Client: The target is a bacterial U32 family peptidase, possibly just one domain: MENKIYIKMDPRDIIYLDNIMEGFDGLGIVSTGNPKTGEVYIHVTPDTRDEVLEILQNFPRPLVYSLDREGRGENSM

The starting binder is: PYPSLENFAAATFRVARRRVGVRARELRRQVRRGDISGDEGLRQLEEAARTLRRAIIENIRIMDRARQ

The two are predicted to dock like this:
């Protein structure tokens, strides 16, 4: 079953997100959607999703995220 | 406004602590089953903690530079 977090961020900052996720092996896998616009996905599991969200919520560079690209997600709080 | 580097560091340490705890419980089960020795379990747990510590420190350094 697919679990994704959709992220929009400065394309120059994607490498930092990649490095963070690589350091937490098994937390999630970063995929680039549209690198020109900074669209990124993180593939997570139900067991890792909240931990990845905590990292994103405290990311020290501007980004926005959603649990559903169409605005229908589980990010209601 | 976006989170400070300090908040980022705190969040990554919280996540890392939780991931080490998960690994510790997994290793404890393996030791109880006899799959590995107690000494080997401790060695593997120490390596997991060391790997996470290095990753957190590197990532904080990278983000500190990016803040400039």
């Amino acid at each position: 079953m697919e679990n994704k977090i959709y992220i929009k961020m400065d394309p120059r900052d994607i490498i930092y997100l990649d490095n963070i996720m690589e350091g937490f092996d098994g937390l999630g896998i970063v995929s680039t959607g549209n690198p020109k616009t900074g669209e990124v996905y993180i593939h997570v599991t139900p067991d890792t999703r909240d931990e990845v969200l905590e990292i994103l919520q405290n990311f020290p560079r501007p980004l926005v995220y959603s649990l559903d690209r169409e605005g229908r997600g589980e990010n209601s709080m | 406004p976006y989170p400070s580097l300090e908040n980022f560091a705190a969040a990554t340490f919280r996540v890392a602590r939780r991931r080490v705890g998960v690994r510790a419980r997994e290793l404890r089960r393996q030791v109880r089953r006899g799959d590995i020795s107690g000494d080997e379990g401790l060695r593997q747990l120490e390596e997991a903690a060391r790997t996470l510590r290095r990753a957190i420190i590197e990532n904080i350094r990278i983000m500190d530079r990016a803040r400039q």

Where do they meet?

Consultant: Two binder helices and a leading loop cover a nonpolar patch formed by target Ile20, Phe24, Ile55, Phe59 and Pro60, bordered by the acidic Glu51 and Glu54. All structures here, and all verdicts on binding, are computed rather than measured.

Client: Binder Tyr2 rests on target Pro62, and Ala16 on target Phe24. Is p.Tyr2Trp with p.Ala16Gly a gain or a loss?

Consultant: Neither, by prediction, so the start remains the incumbent, our best design so far. Trp2 adds target Arg61, Gly16 nearly loses Phe24, and binder Arg19 hydrogen-bonds to the target's Asp25 backbone. Small gains and losses may cancel.

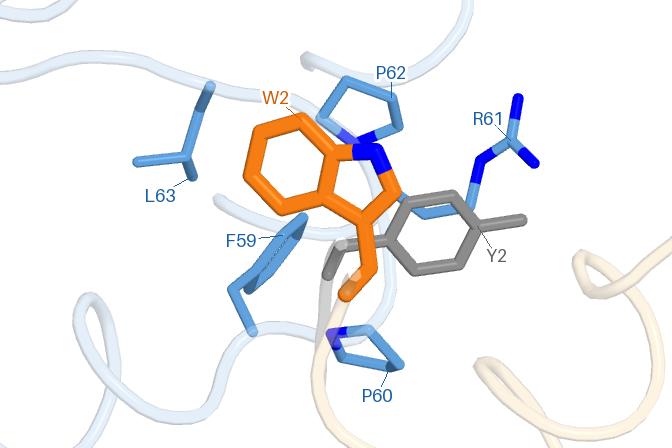
Substitution p.Tyr2Trp beside target Arg61 and Pro62, with the old side chain gray, the new orange and target residues blue. Only one of the repeated predictions is pictured each time, with dashes for its possible hydrogen bonds; the discussion ignores those that don't recur across predictions.

Client: Is p.Tyr2Leu with p.Asn59Tyr worse than the incumbent? Tyr2 meets target Pro62, and Asn59 lies against target Ile20.

Consultant: Yes, it is predicted to be worse. No reliable binding arrangement emerges, so contacts cannot say which substitution is responsible.

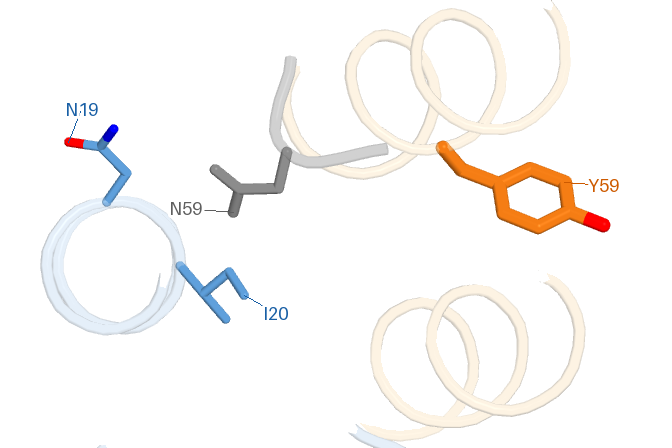
Substitution p.Asn59Tyr, overlaid on the earlier pose, near target Asn19 and Ile20.

Client: True or false: p.Tyr2Leu alone, replacing the ring on target Pro62, weakens binding.

Consultant: False; predicted binding is far tighter, and this becomes the incumbent. Leu2 contacts both target Arg61 and Pro62. A compact aliphatic side chain probably fits this loop better than an aromatic ring. That also implicates Tyr59 in the previous loss.

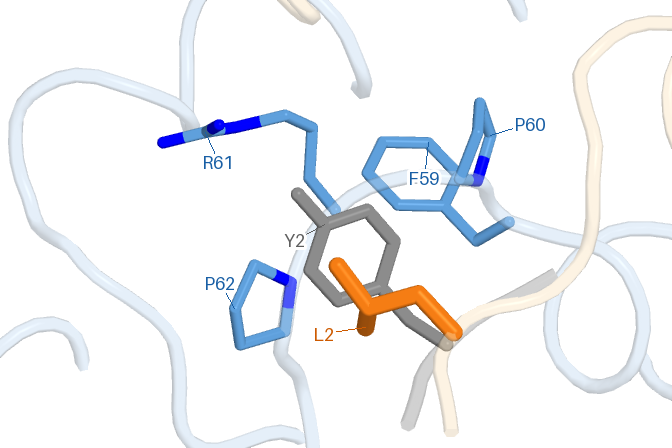
Substitution p.Tyr2Leu beside target Pro60, Arg61 and Pro62.

Client: Binder Arg18 forms a salt bridge with target Glu51, and Ala66 touches target Tyr16. Is p.Arg18Ala with p.Ala66Phe worth it?

Consultant: Probably not; binding is predicted to fall. Phe66 keeps Tyr16 and adds target Arg61, but Ala18 hardly reaches Glu51. The lost charge pair may outweigh the added packing.

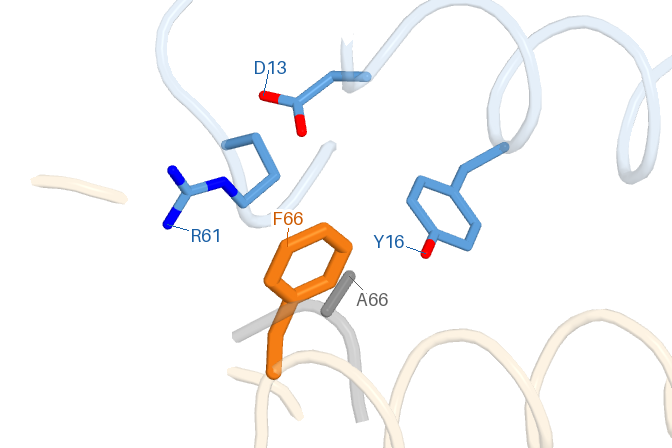
Substitution p.Ala66Phe among target Asp13, Tyr16 and Arg61.

Client: Binder Ser4 grazes target Pro60, while Phe8 sits among target Ile20, Asn58, Phe59 and Pro60. Would you call p.Ser4Ala with p.Phe8Ile a gain or a loss?

Consultant: A large predicted loss, with no dependable placement of the binder. Isoleucine, branched near the backbone, may fill the ring's space poorly, though Ala4 could contribute.

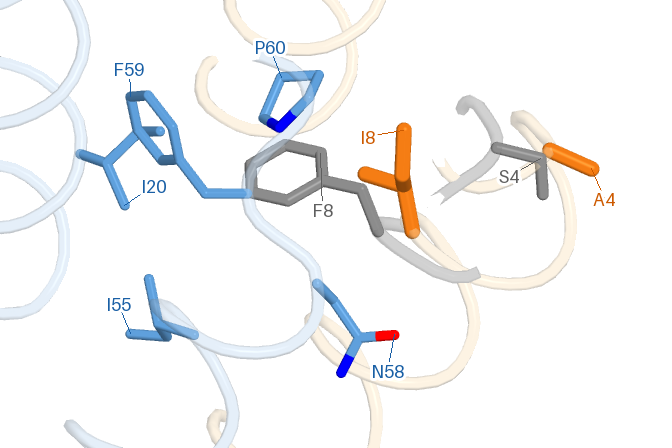
Substitutions p.Phe8Ile and p.Ser4Ala near target Ile20, Phe59 and Pro60.

Client: Is p.Pro3Lys with p.Ala11Arg worse than the incumbent? Both original residues touch target Asn58, and Pro3 also meets target Phe59.

Consultant: Yes, far worse in the prediction, and the complex is uncertain. Long, charged side chains may not fit where two compact ones sit close against the target.

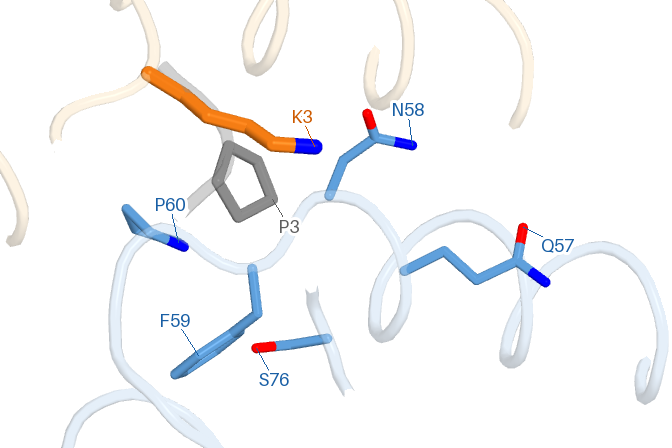
Substitution p.Pro3Lys beside target Asn58 and Phe59.

Client: Binder Arg67 only brushes target Pro60. True or false: p.Arg67Lys binds less tightly.

Consultant: False; computed binding is roughly equal, and the incumbent stays. Lys67 makes no lasting contact, so this charge-preserving swap probably has little to disturb.

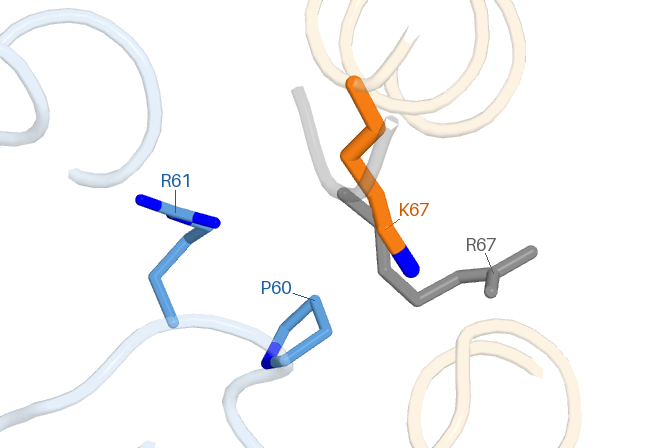
Substitution p.Arg67Lys near target Pro60 and Arg61.

Client: What about p.Arg18Ser with p.Ile56Arg? Arg18 pairs with target Glu51, and Ile56 leans on target Phe24. Worth it?

Consultant: Probably not; binding is predicted to fall steeply, and no trustworthy pose appears. Serine cannot make the salt bridge, and arginine would bring charge to a nonpolar contact. Either could hurt.

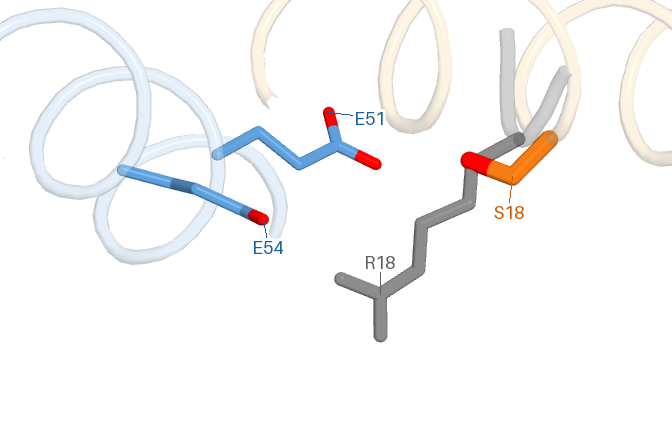
Substitution p.Arg18Ser, overlaid on the earlier pose, near target Glu51 and Glu54.

Client: Binder Asn7 skims target Asn58, and Asn59 contacts target Ile20. Gain or loss for p.Asn7Val with p.Asn59Met?

Consultant: A predicted wash, so neither is kept. Val7 settles against Asn58, Met59 retains Ile20, and binder Leu5 picks up target Pro60. The extra contacts bring no evident benefit.

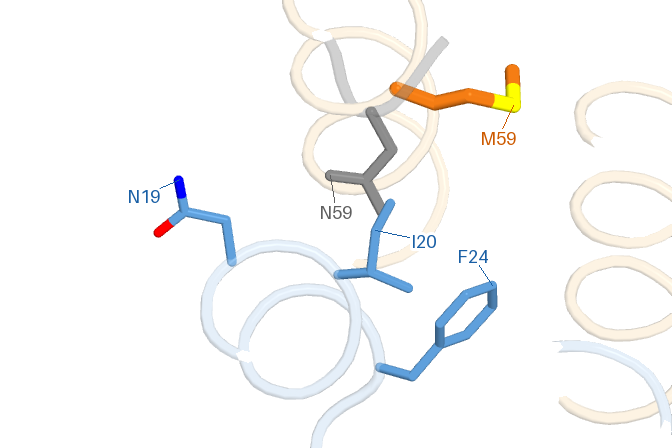
Substitution p.Asn59Met among target Asn19, Ile20 and Phe24.

Client: Is p.Phe8Ile with p.Arg18Lys worse? Phe8 spans target Ile20 and Asn58 through Pro60, and Arg18 bridges to target Glu51.

Consultant: Yes, predicted binding is much worse. Lys18 preserves the salt bridge, but Ile8 only grazes Asn58 and Pro60. Despite some new contacts elsewhere, binder Leu2 loses target Arg61 and Pro62, and Ile56 loses target Phe24. Both mutants carrying Ile8 fare badly, making it the likelier cause.

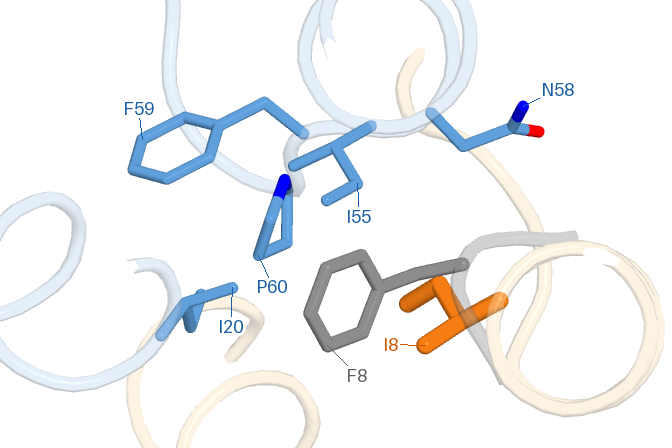
Substitution p.Phe8Ile among target Ile20, Asn58, Phe59 and Pro60.

Client: Binder Asn7 scarcely reaches target Asn58, and Ile62 rests on target Tyr16. True or false: p.Asn7Val with p.Ile62Arg binds less tightly.

Consultant: False; it is predicted to bind far more tightly, and both substitutions join the incumbent. Val7 contacts Asn58, while Arg62 only brushes target Tyr16 and Asn19. Binder Leu5, Phe8 and Val15 gain target Pro60, Ile55 and Glu54 respectively, though Ala55 eases off target Gly23. The first helix may seat better, and arginine may suit an exposed edge. Since Val7 brings no gain alongside Met59, Arg62 may matter, but neither is tested alone.

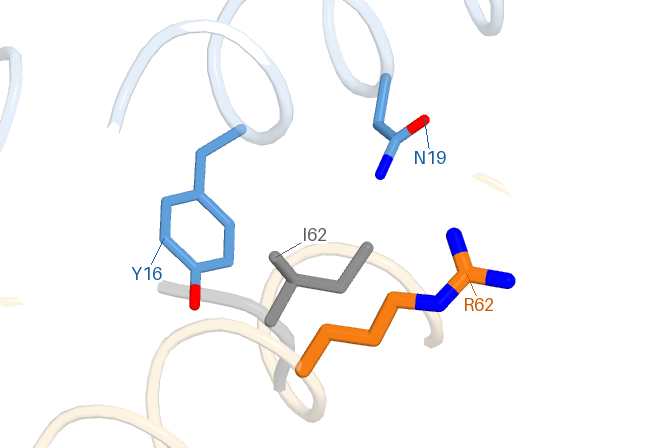
Substitution p.Ile62Arg beside target Tyr16 and Asn19.

Client: Is p.Pro3Tyr with p.Phe8Leu worthwhile? Pro3 and Phe8 share target Asn58 and Phe59, and Phe8 also reaches target Ile20, Ile55 and Pro60.

Consultant: Probably not; a large drop is predicted, without a settled pose. Losing proline may loosen the binder's loop, and leucine offers less surface than phenylalanine, but this pair cannot separate those effects.

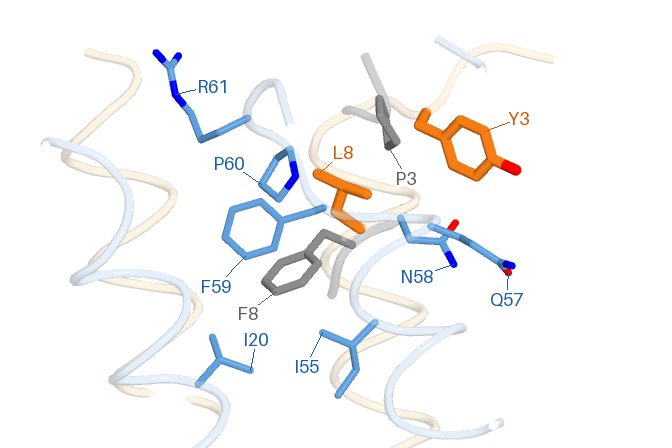
Substitutions p.Phe8Leu and p.Pro3Tyr, overlaid on the earlier pose, near target Ile20, Asn58 and Phe59.

Client: Binder Pro3 lies on target Asn58 and Phe59. Asn59 now touches target Ile20 and hydrogen-bonds to the target's Asn19 backbone. Is p.Pro3Gly with p.Asn59Arg a gain or a loss?

Consultant: A heavy loss, as modelled. Arg59 keeps the hydrogen bond and adds a salt bridge to target Glu22, but leaves Ile20. Gly3 holds nothing steadily, and binder Leu2 loses target Arg61 and Pro62. Glycine's flexibility plausibly unsettles the loop, at a cost the new charge pair cannot repay.

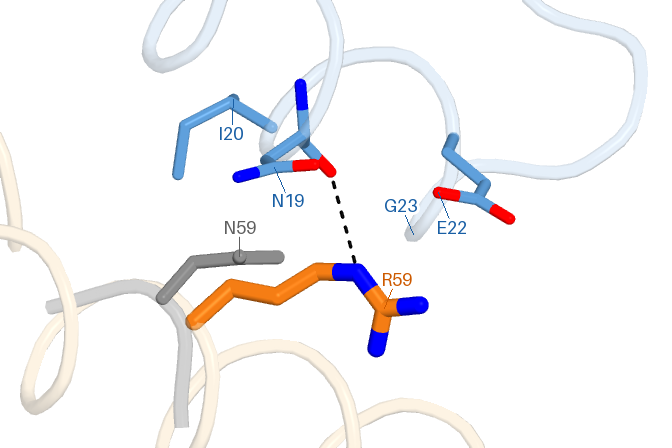
Substitution p.Asn59Arg among target Asn19, Ile20, Glu22 and Gly23.

Client: Is p.Ile56Ala, which shortens a side chain resting on target Phe24, worse than the incumbent?

Consultant: Yes, far worse by prediction, with no convincing complex. This single substitution shows that Ile56 matters, probably because alanine is too short to cover the aromatic ring.

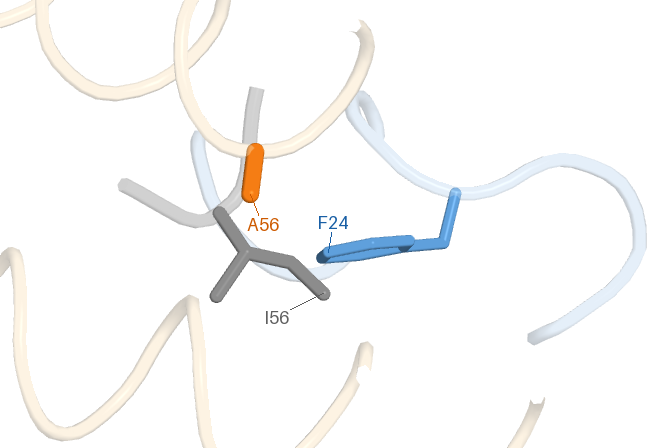
Substitution p.Ile56Ala beside target Phe24.

Client: Binder Leu2 contacts target Arg61 and Pro62, and Ser4 grazes target Pro60. True or false: p.Leu2Pro with p.Ser4Thr weakens binding.

Consultant: False; expected binding is about equal, and the incumbent stands. Pro2 covers target Pro60 through Pro62, Thr4 remains peripheral, and binder Phe8 loses target Ile55. Proline seems another compact nonpolar fit for position 2.

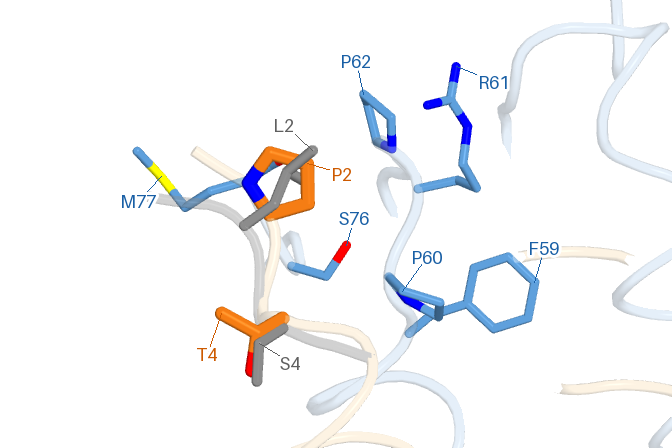
Substitutions p.Leu2Pro and p.Ser4Thr near target Pro60, Arg61 and Pro62.

Client: Binder Ala55 lightly touches target Gly23, and Ile56 covers target Phe24. Is p.Ala55Tyr with p.Ile56Gln worth it?

Consultant: Probably not; weaker binding is predicted. The binder sits differently, and neither new residue keeps a stable contact. Polar glutamine probably suits Phe24 poorly, though tyrosine's bulk could also drive the shift.

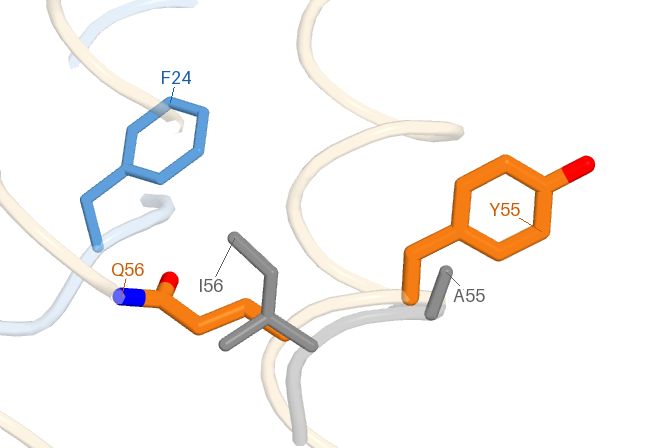
Substitutions p.Ile56Gln and p.Ala55Tyr near target Phe24, with the old binder overlaid on the new pose.

Client: Binder Phe8 nestles between target Ile20, Ile55 and Asn58 through Pro60, and Arg14 pairs with target Glu54. Gain or loss for p.Phe8Ala with p.Arg14Glu?

Consultant: A large computed loss, leaving the pose unresolved. Alanine would vacate the ring's space, and glutamate would face another negative charge. Both may contribute.

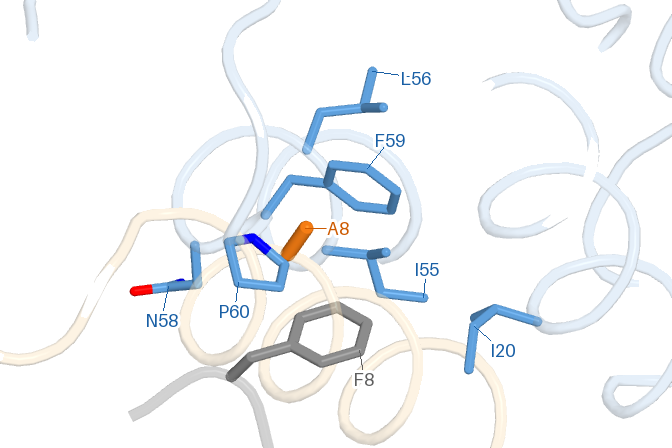
Substitution p.Phe8Ala, overlaid on the earlier pose, among target Ile20, Ile55, Phe59 and Pro60.

Client: Binder Thr12 touches target Phe24, while Arg67 now has no steady partner. Is p.Thr12Leu with p.Arg67Leu worse?

Consultant: No, it is predicted to be better and becomes the incumbent. Leu12 reaches target Ile20, Phe24 and Ile55, and Leu67 meets target Arg61. Binder Val7 and Met63 give up target Asn58 and Phe59 respectively. Leucine probably fills the nonpolar center better than the smaller, polar threonine, although the credit may be shared with Leu67.

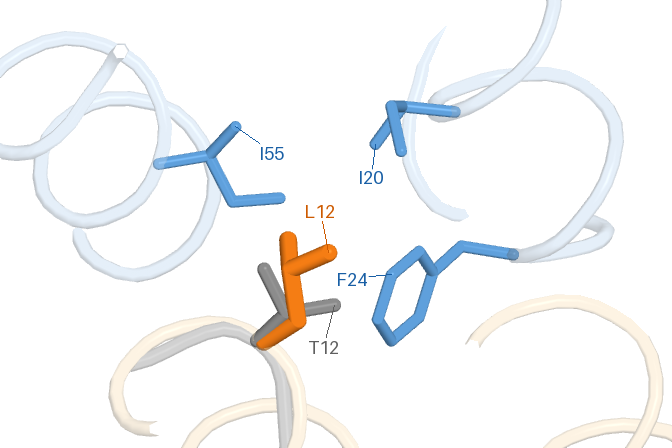
Substitution p.Thr12Leu among target Ile20, Phe24 and Ile55.

Client: Binder Phe8 still contacts target Ile20, Ile55 and Asn58 through Pro60. True or false: p.Phe8Leu alone binds less tightly.

Consultant: False; predicted binding is roughly equal, and Phe8 stays. Leu8 keeps only Pro60. Binder Val7 and Met63 regain their lost partners, and Val15 trades target Glu54 for Leu27. Perhaps Leu12 now covers enough of the center to compensate. Alternatively, Tyr3 may explain the earlier loss involving Leu8.

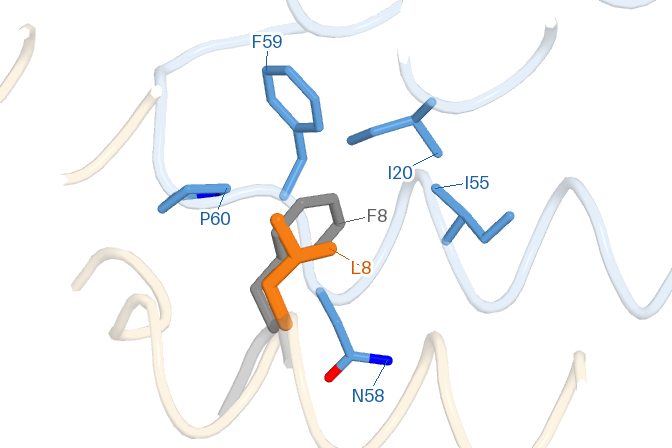
Substitution p.Phe8Leu among target Ile20, Ile55, Phe59 and Pro60.

Client: Which design comes out best overall?

Consultant: The mutant carrying p.Tyr2Leu, p.Asn7Val, p.Thr12Leu, p.Ile62Arg and p.Arg67Leu. Its interface is confidently modelled, and its predicted binding is far better than the start's: PLPSLEVFAAALFRVARRRVGVRARELRRQVRRGDISGDEGLRQLEEAARTLRRAIIENIRRMDRALQ

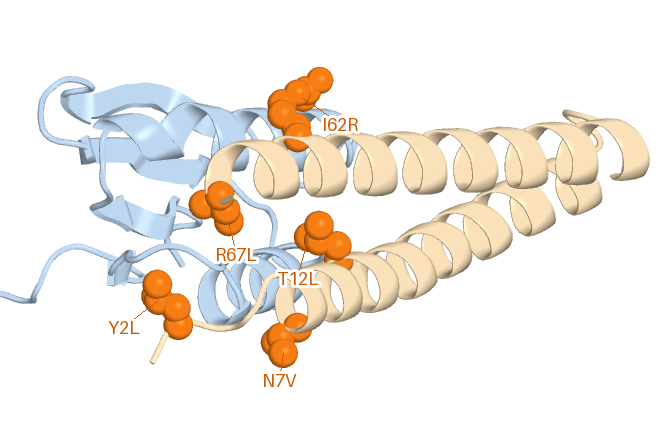
The final complex, with the target pale blue, the binder pale orange and side chains that differ from the start as orange spheres.

Client: So what does this target want from a binder?

Consultant: The predictions favor nonpolar cover over target Ile20, Phe24 and Ile55, supplied by binder Phe8, Leu12 and Ile56. Ile56 has the clearest support, while leucine can replace Phe8 in the final design. Along target Asn58 through Pro62, they favor leucine or proline at binder position 2 and a rigid Pro3.

At the rim, the favored design keeps positive binder Arg14, Arg18 and Arg19 facing target Glu51 and Glu54, and Asn59 bonded to the target's Asn19 backbone. Val7 with Arg62, and Leu12 with Leu67, are supported only as pairs.

The predictions discourage alanine at binder position 56 and tyrosine at 59. With less certainty, because those substitutions come paired, they also discourage polar residues at 56, isoleucine or alanine at 8, replacing Pro3, and removing the positive charge at 14 or 18.